Our target was a protein of the enoyl-CoA hydratase/isomerase family, with this sequence: MKVEDIQDIIYEKEENGICTITFNRPERRNALSQVTFLEIQTVLDDMEKDKNTRVLIMTGSPEGRAFSSGGYFNMKMMTQIPEEILKEIDLMDIAQKKTCMKFWNFTKPVIAAINGLALGAGFTMPLVGADLIYMADDPETYIGLIFVKRAIIPEFSLSFLLPFYVGFQKAKEILYFGDKIYAKEAEKLGLINKSVPPGDLMALAREKAESLIPPKGPSAAIKLMKKTMHDYFRDILSSTLDKENEGIQASLKTRDFRESTKSLSEKRDPVFKGK

Its site combined nonpolar side chains with many lysines and arginines. Against it stood a 94-residue minibinder: GKSIEERTVELDPDDAPEGFNLQEALTIVVSNELDEDDEDFLLDVKLLSMEVLPDGDIELRLFATKTTFPDDEDEPDTVSDYLVILIVHKDKPN

Predicted complex (target, then binder):
Amino acid sequence: MKVEDIQDIIYEKEENGICTITFNRPERRNALSQVTFLEIQTVLDDMEKDKNTRVLIMTGSPEGRAFSSGGYFNMKMMTQIPEEILKEIDLMDIAQKKTCMKFWNFTKPVIAAINGLALGAGFTMPLVGADLIYMADDPETYIGLIFVKRAIIPEFSLSFLLPFYVGFQKAKEILYFGDKIYAKEAEKLGLINKSVPPGDLMALAREKAESLIPPKGPSAAIKLMKKTMHDYFRDILSSTLDKENEGIQASLKTRDFRESTKSLSEKRDPVFKGK
Amino acid sequence: GKSIEERTVELDPDDAPEGFNLQEALTIVVSNELDEDDEDFLLDVKLLSMEVLPDGDIELRLFATKTTFPDDEDEPDTVSDYLVILIVHKDKPN
């Protein structure tokens, strides 16, 4: 995929070295498809080659009324993708190992500005991908790790990252019940760096981006700090993604996964059987 | 040995099921095709190949294993294997 093929996100480069990707599927609350993940990989590759790019900010289009509602794919979308692009998508990589490892190996700082709801991959993706996360303190802005409601398990190495950030008992409570996490609680848990009023979010993200790059920030040292921290955990992250790919496949085989889908379409509470 | 039952499913894009990812969507399609009388079963679906046909339709070849649990616990589970050929029709250009 080439930068000119990008459709699901808006990729902008500024002369000062700040780059922004904006998730832009407003009809679907900025949902993420397999094409979206390939576009993210394309942006990361482009920034690694372009010496004028120095820091990445990720945010959701305001028209989407979300940061991202998470993973969404239907077969109609597949028929609209050029064959050469469709062949680049690894359909067996459900946990998104390729994108996750590309983020982990990315040498430049990444800041997520969570400006609206972030469900499923809409949060697991920035949790692995961003070096810093700022979140709007607003009743319509929350994290939803809702995998249990679909009888599936997480992706993007959340099985490692969530316990690492919040402790093992709290991670289980979050995953087993799937309750909303608002900005102040997310900060208290250590899932995000700071909650701020919605009107201050992008200004803060840009201020921190400027502080990480020349002339204010020693970008070479910051790159080395990131590499040193990320090298230590690289094998654990990779191994967790392999286990997540296996676990997602196992969960999709279950009768309870099908019940979760059927009950949703019938607008009723599911009746799970544990198989 | 068991024989592999072949099924062909043609899907209009407007009727395509949704999911968080393609594997979820494929599992739902195969489940709907193989579900008899709303029974309890396990379903394993593996993508064998994907091909864009000359007319723009997409052919997916899927290997599916269905495990059905009998009401009588003294009877063994039934395991059935399927080759599912899914044709996803291309939207016509406007």
């Amino acid at each position: 995929m080439k930068v000119e093929d990008i459709q699901d996100i808006i990729y902008e480069k500024e002369e000062n070295g700040i780059c922004t990707i904006t998730f832009n599927r407003p009809e679907r609350r900025n949902a993420l498809s397999q094409v979206t993940f390939l576009e993210i990989q394309t942006v990361l590759d482009d920034m690694e080659k372009d010496k004028n790019t120095r820091v990445l900010i990720m945010t959701g289009s305001p028209e989407g009324r979300a940061f991202s509602s998470g993973g969404y794919f239907n077969m109609k979308m597949m028929t609209q993708i050029p064959e050469e692009i469709l062949k680049e998508i690894d359909l067996m990589d459900i946990a998104q190992k390729k994108t996750c490892m590309k983020f982990w190996n990315f040498t430049k700082p990444v800041i997520a500005a969570i400006n609206g709801l972030a469900l499923g991959a809409g949060f697991t993706m920035p949790l692995v991908g961003a070096d810093l996360i700022y979140m709007a303190d607003d009743p319509e802005t929350y994290i939803g790790l809702i995998f249990v409601k679909r009888a599936i398990i997480p992706e993007f190495s959340l099985s490692f990252l969530l316990p690492f950030y919040v402790g093992f008992q709290k991670a289980k409570e979050i995953l087993y019940f799937g309750d909303k996490i608002y900005a102040k609680e997310a900060e208290k848990l250590g899932l995000i760096n700071k909650s701020v009023p919605p009107g201050d979010l992008m200004a803060l993200a840009r201020e921190k981006a400027e502080s990480l790059i020349p002339p204010k920030g020693p970008s070479a040292a910051i790159k080395l700090m990131k590499k040193t921290m990320h090298d230590y955990f690289r094998d654990i992250l990779s191994s967790t993604l392999d286990k997540e790919n296996e676990g997602i496949q196992a969960s999709l085989k279950t009768r309870d996964f099908r019940e979760s889908t059927k009950s949703l379409s019938e607008k009723r509470d599911p009746v799970f059987k544990g198989k | 040995g068991k024989s592999i039952e072949e099924r062909t499913v043609e899907l209009d894009p407007d009727d395509a099921p949704e999911g968080f990812n393609l594997q979820e969507a494929l599992t739902i399609v195969v489940s709907n095709e193989l579900d008899e009388d709303d029974e309890d079963f396990l379903l394993d679906v593996k993508l064998l190949s994907m091909e864009v046909l000359p007319d723009g339709d997409i052919e997916l070849r899927l290997f599916a294993t269905k495990t059905t649990f009998p009401d009588d616990e003294d009877e063994p589970d039934t395991v059935s294997d399927y080759l599912v050929i899914l044709i996803v029709h291309k939207d016509k250009p406007n």

One side of the site offered the target's Tyr72, Phe73, Met75, Met78 and Leu91; the other offered Leu252 and Phe257, along with Arg150, Lys253 and Arg258. All structures and outcomes here were computed, so they describe predicted interface quality, untested by experiment. In each round, a script edited the best design so far, which we'll call the parent sequence.

## Round 1: Pro17Val

We began in a binder loop, where Pro17 only grazed the target's Asn74 and Met75. Valine was predicted to boost binding and was kept. It rested against Met75 and made a backbone hydrogen bond with it, probably because valine has the amide hydrogen that proline lacks.

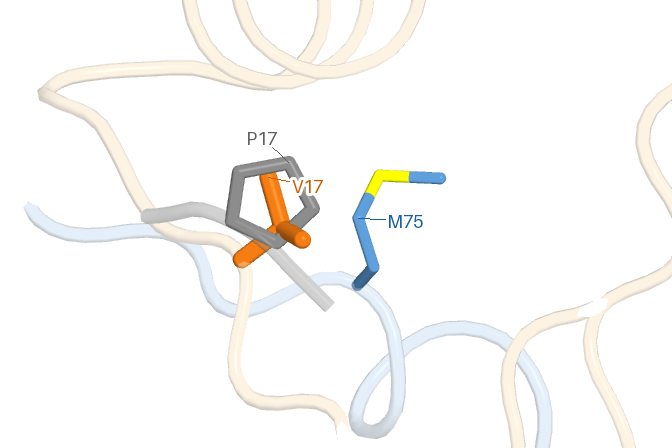
Pro17Val beside Met75, with the old side chain gray, the new one orange and target residues blue. Each close-up shows one of several predicted models, with close polar atoms joined by dashes; a bond that most other predictions lack is treated as absent in the text.

## Round 2: Phe20Ser/Leu47Phe

The binder's loop residue Phe20 lay against the target's Gly71, Arg150 and Ile152, while Leu47, on strand 2, touched Leu91. Together the edits were predicted to boost binding, and both stayed. Ser20 hydrogen-bonded to Arg150 and kept a backbone bond to Tyr72; Phe47 still met Leu91. A small polar group may suit Arg150, but either edit could deserve the credit.

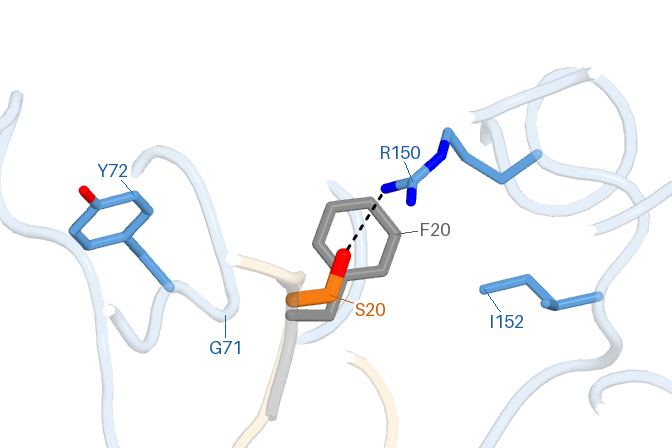
Phe20Ser with the target's Gly71, Tyr72, Arg150 and Ile152.

## Round 3: Leu42Glu

On binder strand 2, Leu42 brushed the target's Lys253, Thr254, Arg255 and Lys275. Predicted binding hardly moved, so the parent sequence stood. Glutamate leaned on Arg255, but the binder's Asp40 lost salt bridges to Lys273 and Lys275, perhaps cancelling any gain.

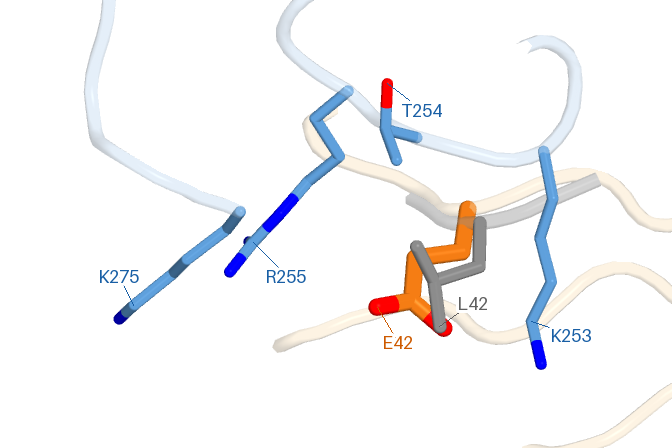
Leu42Glu near the target's Lys253, Thr254, Arg255 and Lys275.

## Round 4: Leu26Arg/Ser31Gly

In the binder's helix, Leu26 touched the target's Met75, and Ser31 hydrogen-bonded to Arg258. This pair was predicted to diminish binding sharply and was dropped. No reliable complex emerged. A charge against methionine could have been responsible, as could glycine loosening the helix.

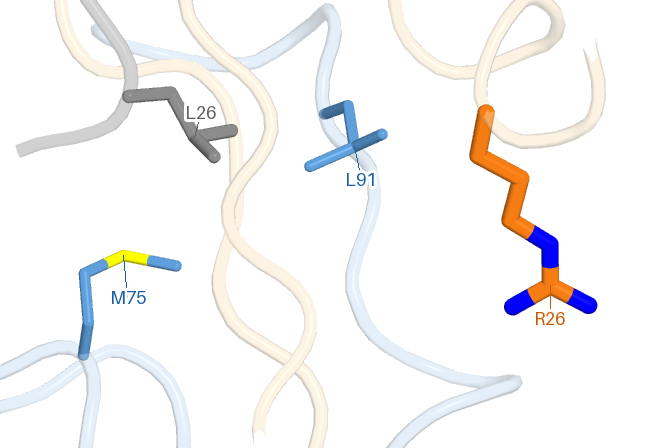
Leu26Arg, overlaid on the parent's pose, with the target's Met75 and Leu91.

## Round 5: Lys46Gly/Val52Pro

Back on strand 2, the binder's Lys46 had no lasting target partner, and Val52 touched the target's Glu83. The model predicted diminished binding, and neither edit survived. Pro52 still reached Glu83, while the binder's Asp40 stopped packing against Lys275. Those contacts explained little, though both glycine and proline tend to destabilize strands.

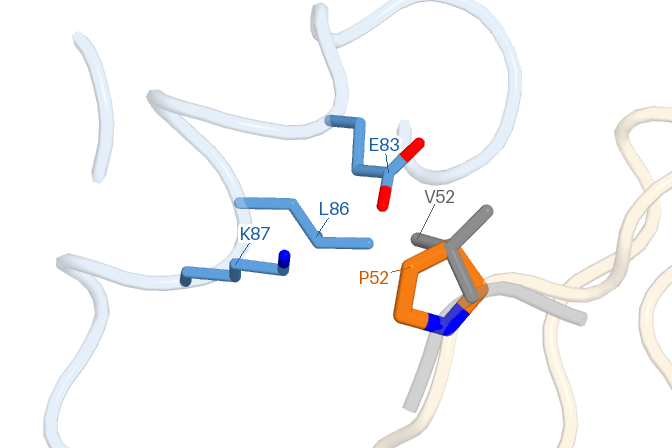
Val52Pro with the target's Glu83, Leu86 and Lys87.

## Round 6: Ala16Glu/Leu60Phe

The binder's loop residue Ala16 skimmed the target's Asn74, and Leu60, on strand 3, met Met78. Binding was predicted to stay level, leaving the parent sequence in place. Yet Glu16 gained a hydrogen bond to Asn74 and a salt bridge to Lys76, and Phe60 reached both Met75 and Met78. The binder's Ile58 lost Leu86, which may have offset these additions.

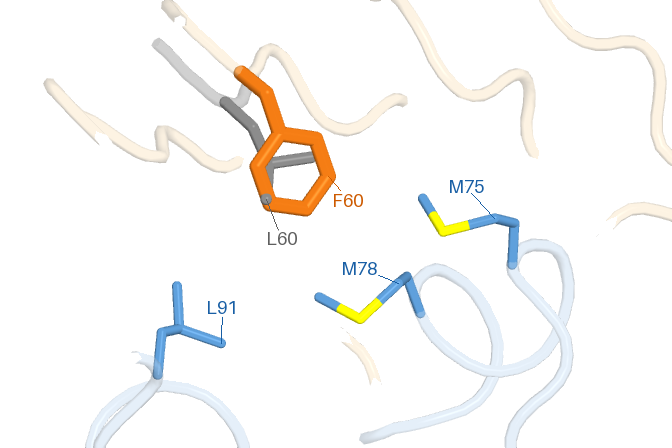
Leu60Phe with the target's Met75, Met78 and Leu91.

## Round 7: Val52Thr

Next came the binder's Val52 alone, beside the target's Glu83. Threonine made no real difference to predicted binding and was not adopted. It held the same contact, plausibly because it shares valine's branched, strand-friendly shape.

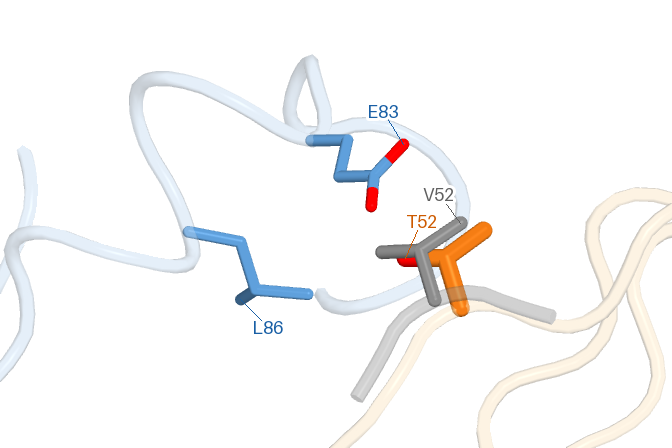
Val52Thr beside the target's Glu83 and Leu86.

## Round 8: Ala16Gly/Leu42Gly

These edits removed two binder side chains that lightly touched the target, around Asn74 and Lys253 respectively. The binding prediction held steady, and so did the parent sequence. Gly16 had no stable contact, Gly42 only faint ones, and other contacts came and went. Apparently neither side chain carried much load.

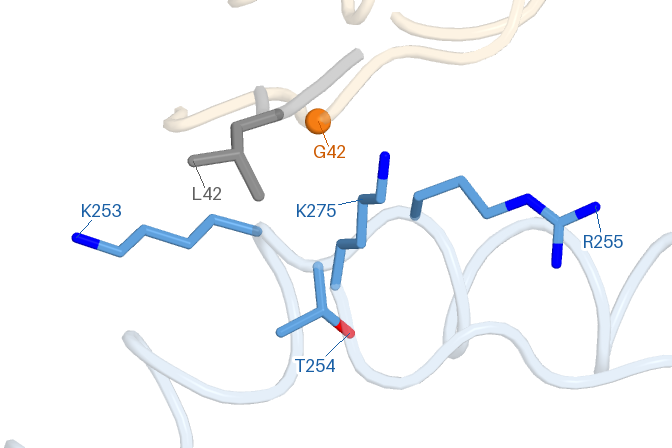
Leu42Gly near the target's Lys253, Thr254, Arg255 and Lys275.

## Round 9: Leu43Trp

One step along strand 2, the binder's Leu43 shared a backbone hydrogen bond with the target's Lys253. Tryptophan was predicted to diminish binding greatly and was rejected. That bond gave way to a glancing contact, and the binder's Asp40 lost its salt bridge to Lys273. The bulky ring probably displaced the strand: even a backbone bond can depend on side-chain fit.

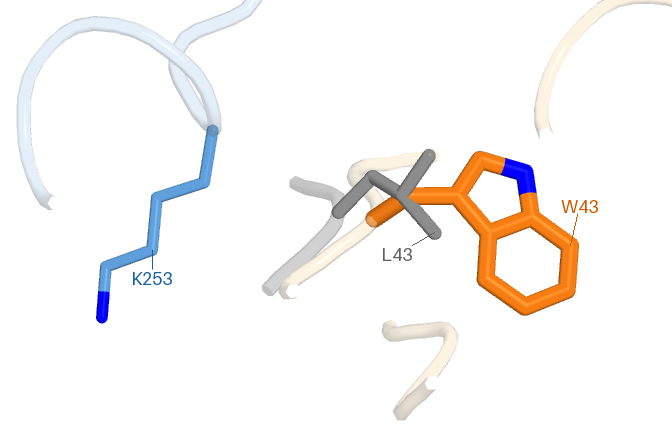
Leu43Trp beside the target's Lys253.

## Round 10: Glu24Asn/Val88Met

From the binder's helix, Glu24 formed a salt bridge with the target's Arg150 and lay against Leu252 and Phe257. Val88, on strand 4, touched Met75. Predicted binding diminished steeply, so both edits were discarded. Met88 added Met78, but Asn24 retained only Phe257, and the binder's Ser20 also lost its bond to Arg150. Releasing that arginine was a likely cause, though the edits were not separated.

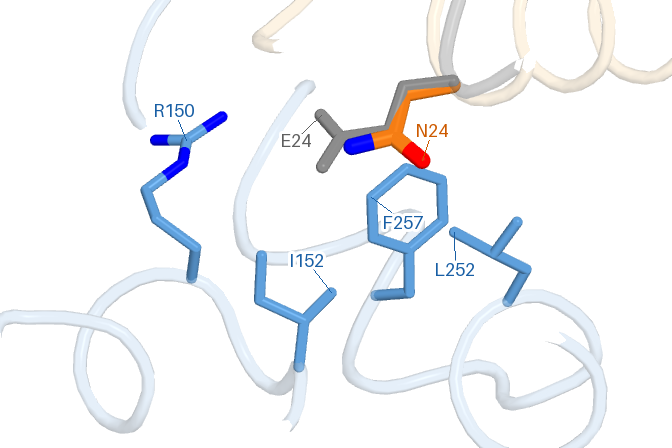
Glu24Asn with the target's Arg150, Ile152, Leu252 and Phe257.

## Round 11: Leu11Ala/Glu24Gln

The binder's Leu11, on strand 1, touched the target's Met75, while Glu24 paired with Arg150. Replacing both was predicted to diminish binding, and the parent sequence remained. Gln24 kept Leu252 and Phe257 but, being neutral, formed no salt bridge. Ala11 lost Met75, as did the binder's Leu22 and Ala25, and Val17 lost its backbone bond. Either set of losses could have mattered.

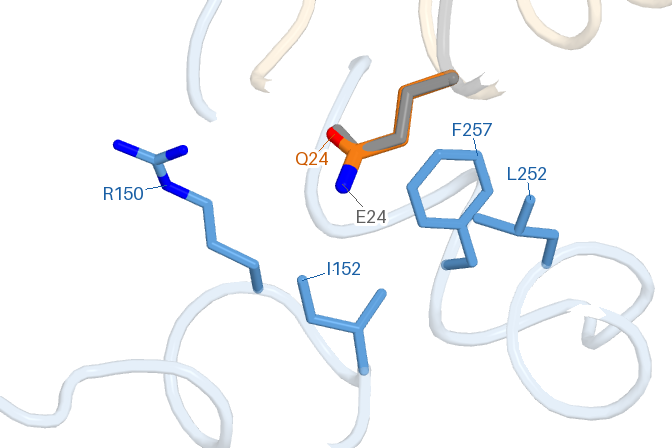
Glu24Gln with the target's Arg150, Ile152, Leu252 and Phe257.

## Round 12: Ala16Tyr/Ser20Tyr

In the binder's loop, Ala16 grazed the target's Asn74, and Ser20 bonded to Tyr72 and Arg150. The two tyrosines were predicted to diminish binding and were set aside. Tyr16 reached the target's Arg28, while Tyr20 made backbone bonds with Gly71, Tyr72 and Phe73 and pressed against Arg150, Phe257 and Thr261. However, the binder's Val17 and Glu18 lost hydrogen bonds, suggesting that the loop rearranged at a cost.

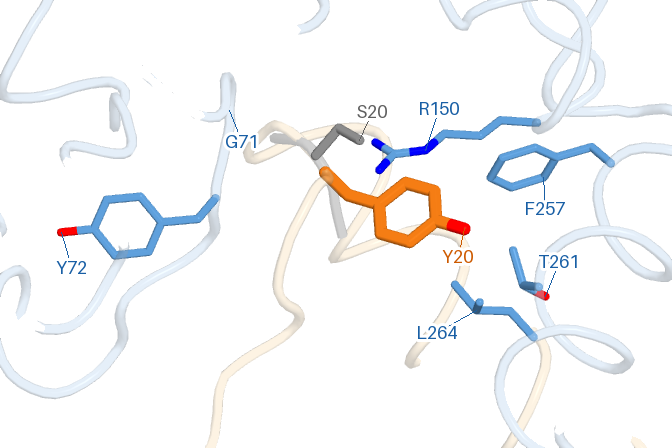
Ser20Tyr with the target's Gly71, Tyr72, Arg150, Phe257, Thr261 and Leu264.

## Round 13: Leu42Gln/Ile58Val

The binder's Leu42 sat loosely near the target's Lys253, and Ile58, on strand 3, touched Met78 and Leu86. Here the prediction was a boost in binding, and both edits entered the parent sequence. Gln42 settled against Lys253, and Val58 against Met78 and Thr79. Since other edits at position 42 had changed little, a better fit for valine was plausible, but neither edit was tested alone.

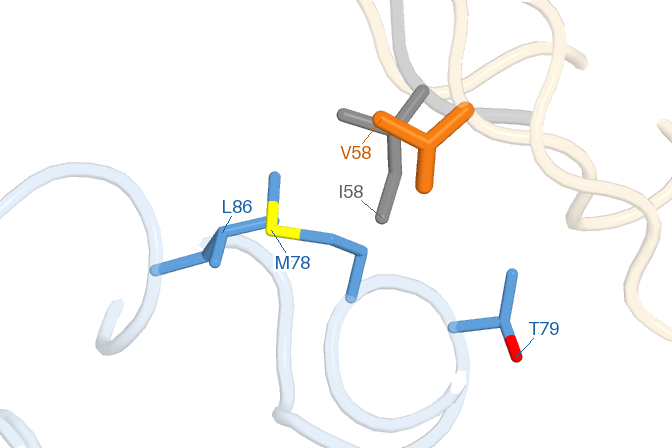
Ile58Val with the target's Met78, Thr79 and Leu86.

## Round 14: Leu26Arg

We returned to the binder's Leu26, against the target's Met75, this time leaving Ser31 intact. Arginine alone was predicted to diminish binding severely and was not kept. Again the binder could not be placed with confidence. This edit thus sufficed without round 4's glycine, probably because it forced a charge into nonpolar packing.

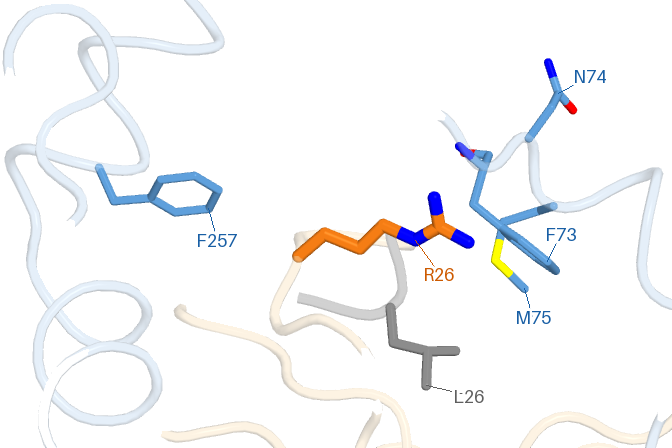
Leu26Arg, overlaid on the parent's pose, with the target's Phe73, Asn74, Met75 and Phe257.

## Round 15: Glu24Trp

Now the binder's Glu24, partner of the target's Arg150, was edited by itself. Tryptophan was predicted to diminish binding, so glutamate stayed. The ring lay against Arg150, Ile152 and Phe257, but the salt bridge vanished, along with the hydrogen bond from the binder's Ser20. All three replacements of Glu24 pointed toward a need for negative charge.

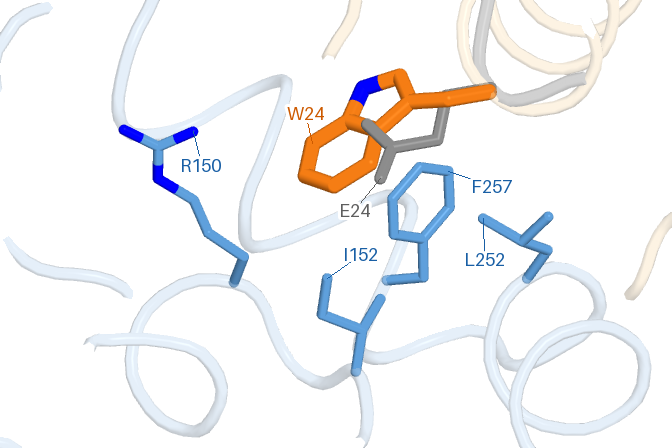
Glu24Trp with the target's Arg150, Ile152, Leu252 and Phe257.

## Round 16: Leu22Asp/Lys90Leu

Leu22, in the binder's helix, nestled among the target's Phe73, Met75, Met78 and Leu91, its backbone bonded to Gln34. The binder's loop residue Lys90 touched Thr79. Predicted binding was drastically diminished, and the pair was abandoned. There was no trustworthy pose to inspect. Burying aspartate among nonpolar groups was the likelier problem, although Lys90Leu could have contributed.

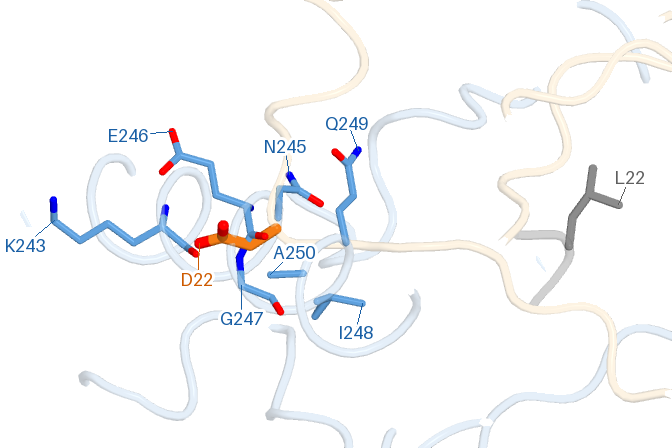
Leu22Asp, overlaid on the parent's pose, with the target's Lys243 and Asn245 through Ala250.

## Round 17: Ser80Arg

On binder strand 4, Ser80 made no consistent contact with the target. Arginine left predicted binding essentially unchanged and was not retained. It found no partner either, presumably because it lay too far away.

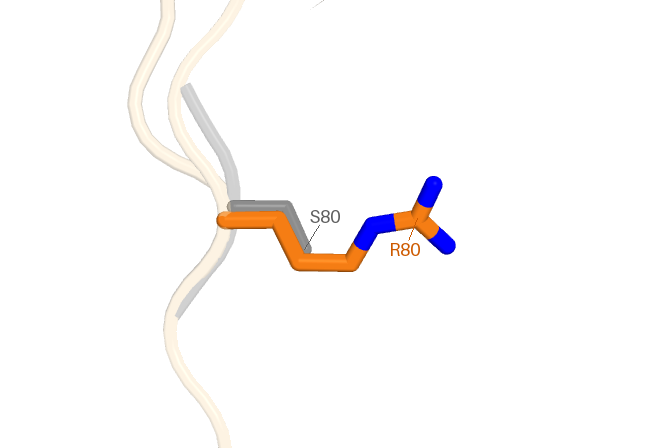
Ser80Arg, with no target residue near enough to draw.

## The design and its target

The best design came from round 13 and carried Pro17Val/Phe20Ser/Leu42Gln/Leu47Phe/Ile58Val. Its interface was confidently modelled, and its predicted binding far exceeded that of the start. Its sequence was: GKSIEERTVELDPDDAVEGSNLQEALTIVVSNELDEDDEDFQLDVKFLSMEVLPDGDVELRLFATKTTFPDDEDEPDTVSDYLVILIVHKDKPN

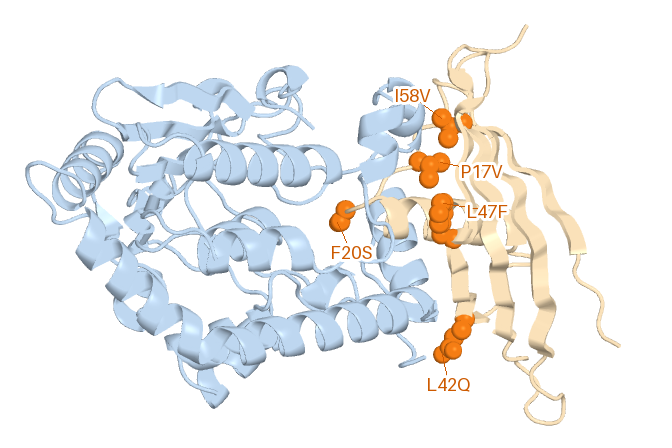
The final complex, with the target pale blue, the binder pale orange and side chains differing from the start as orange spheres.

So what did this target want? The predictions favored nonpolar binder side chains around its Met75, Met78 and Leu91, most clearly Leu26 and probably Leu22, with Phe47 and Val58 alongside. At the target's Arg150 they favored an acidic residue at binder position 24, accompanied by a small hydrogen-bonding Ser20. They also favored backbone pairing, from the binder's Val17 to Met75 and from its Leu43 to Lys253. The binder's Asp38, Asp40 and Asp44 formed salt bridges with the target's basic residues, though none was edited, while positions 42 and 80 appeared tolerant.

The predictions argued against charge in the methionine patch, losing the acid at 24, proline at 17 and a bulky ring at 43. With less certainty, because those edits came in pairs, they also disfavored aromatics at 20 and the combination of glycine at 46 with proline at 52.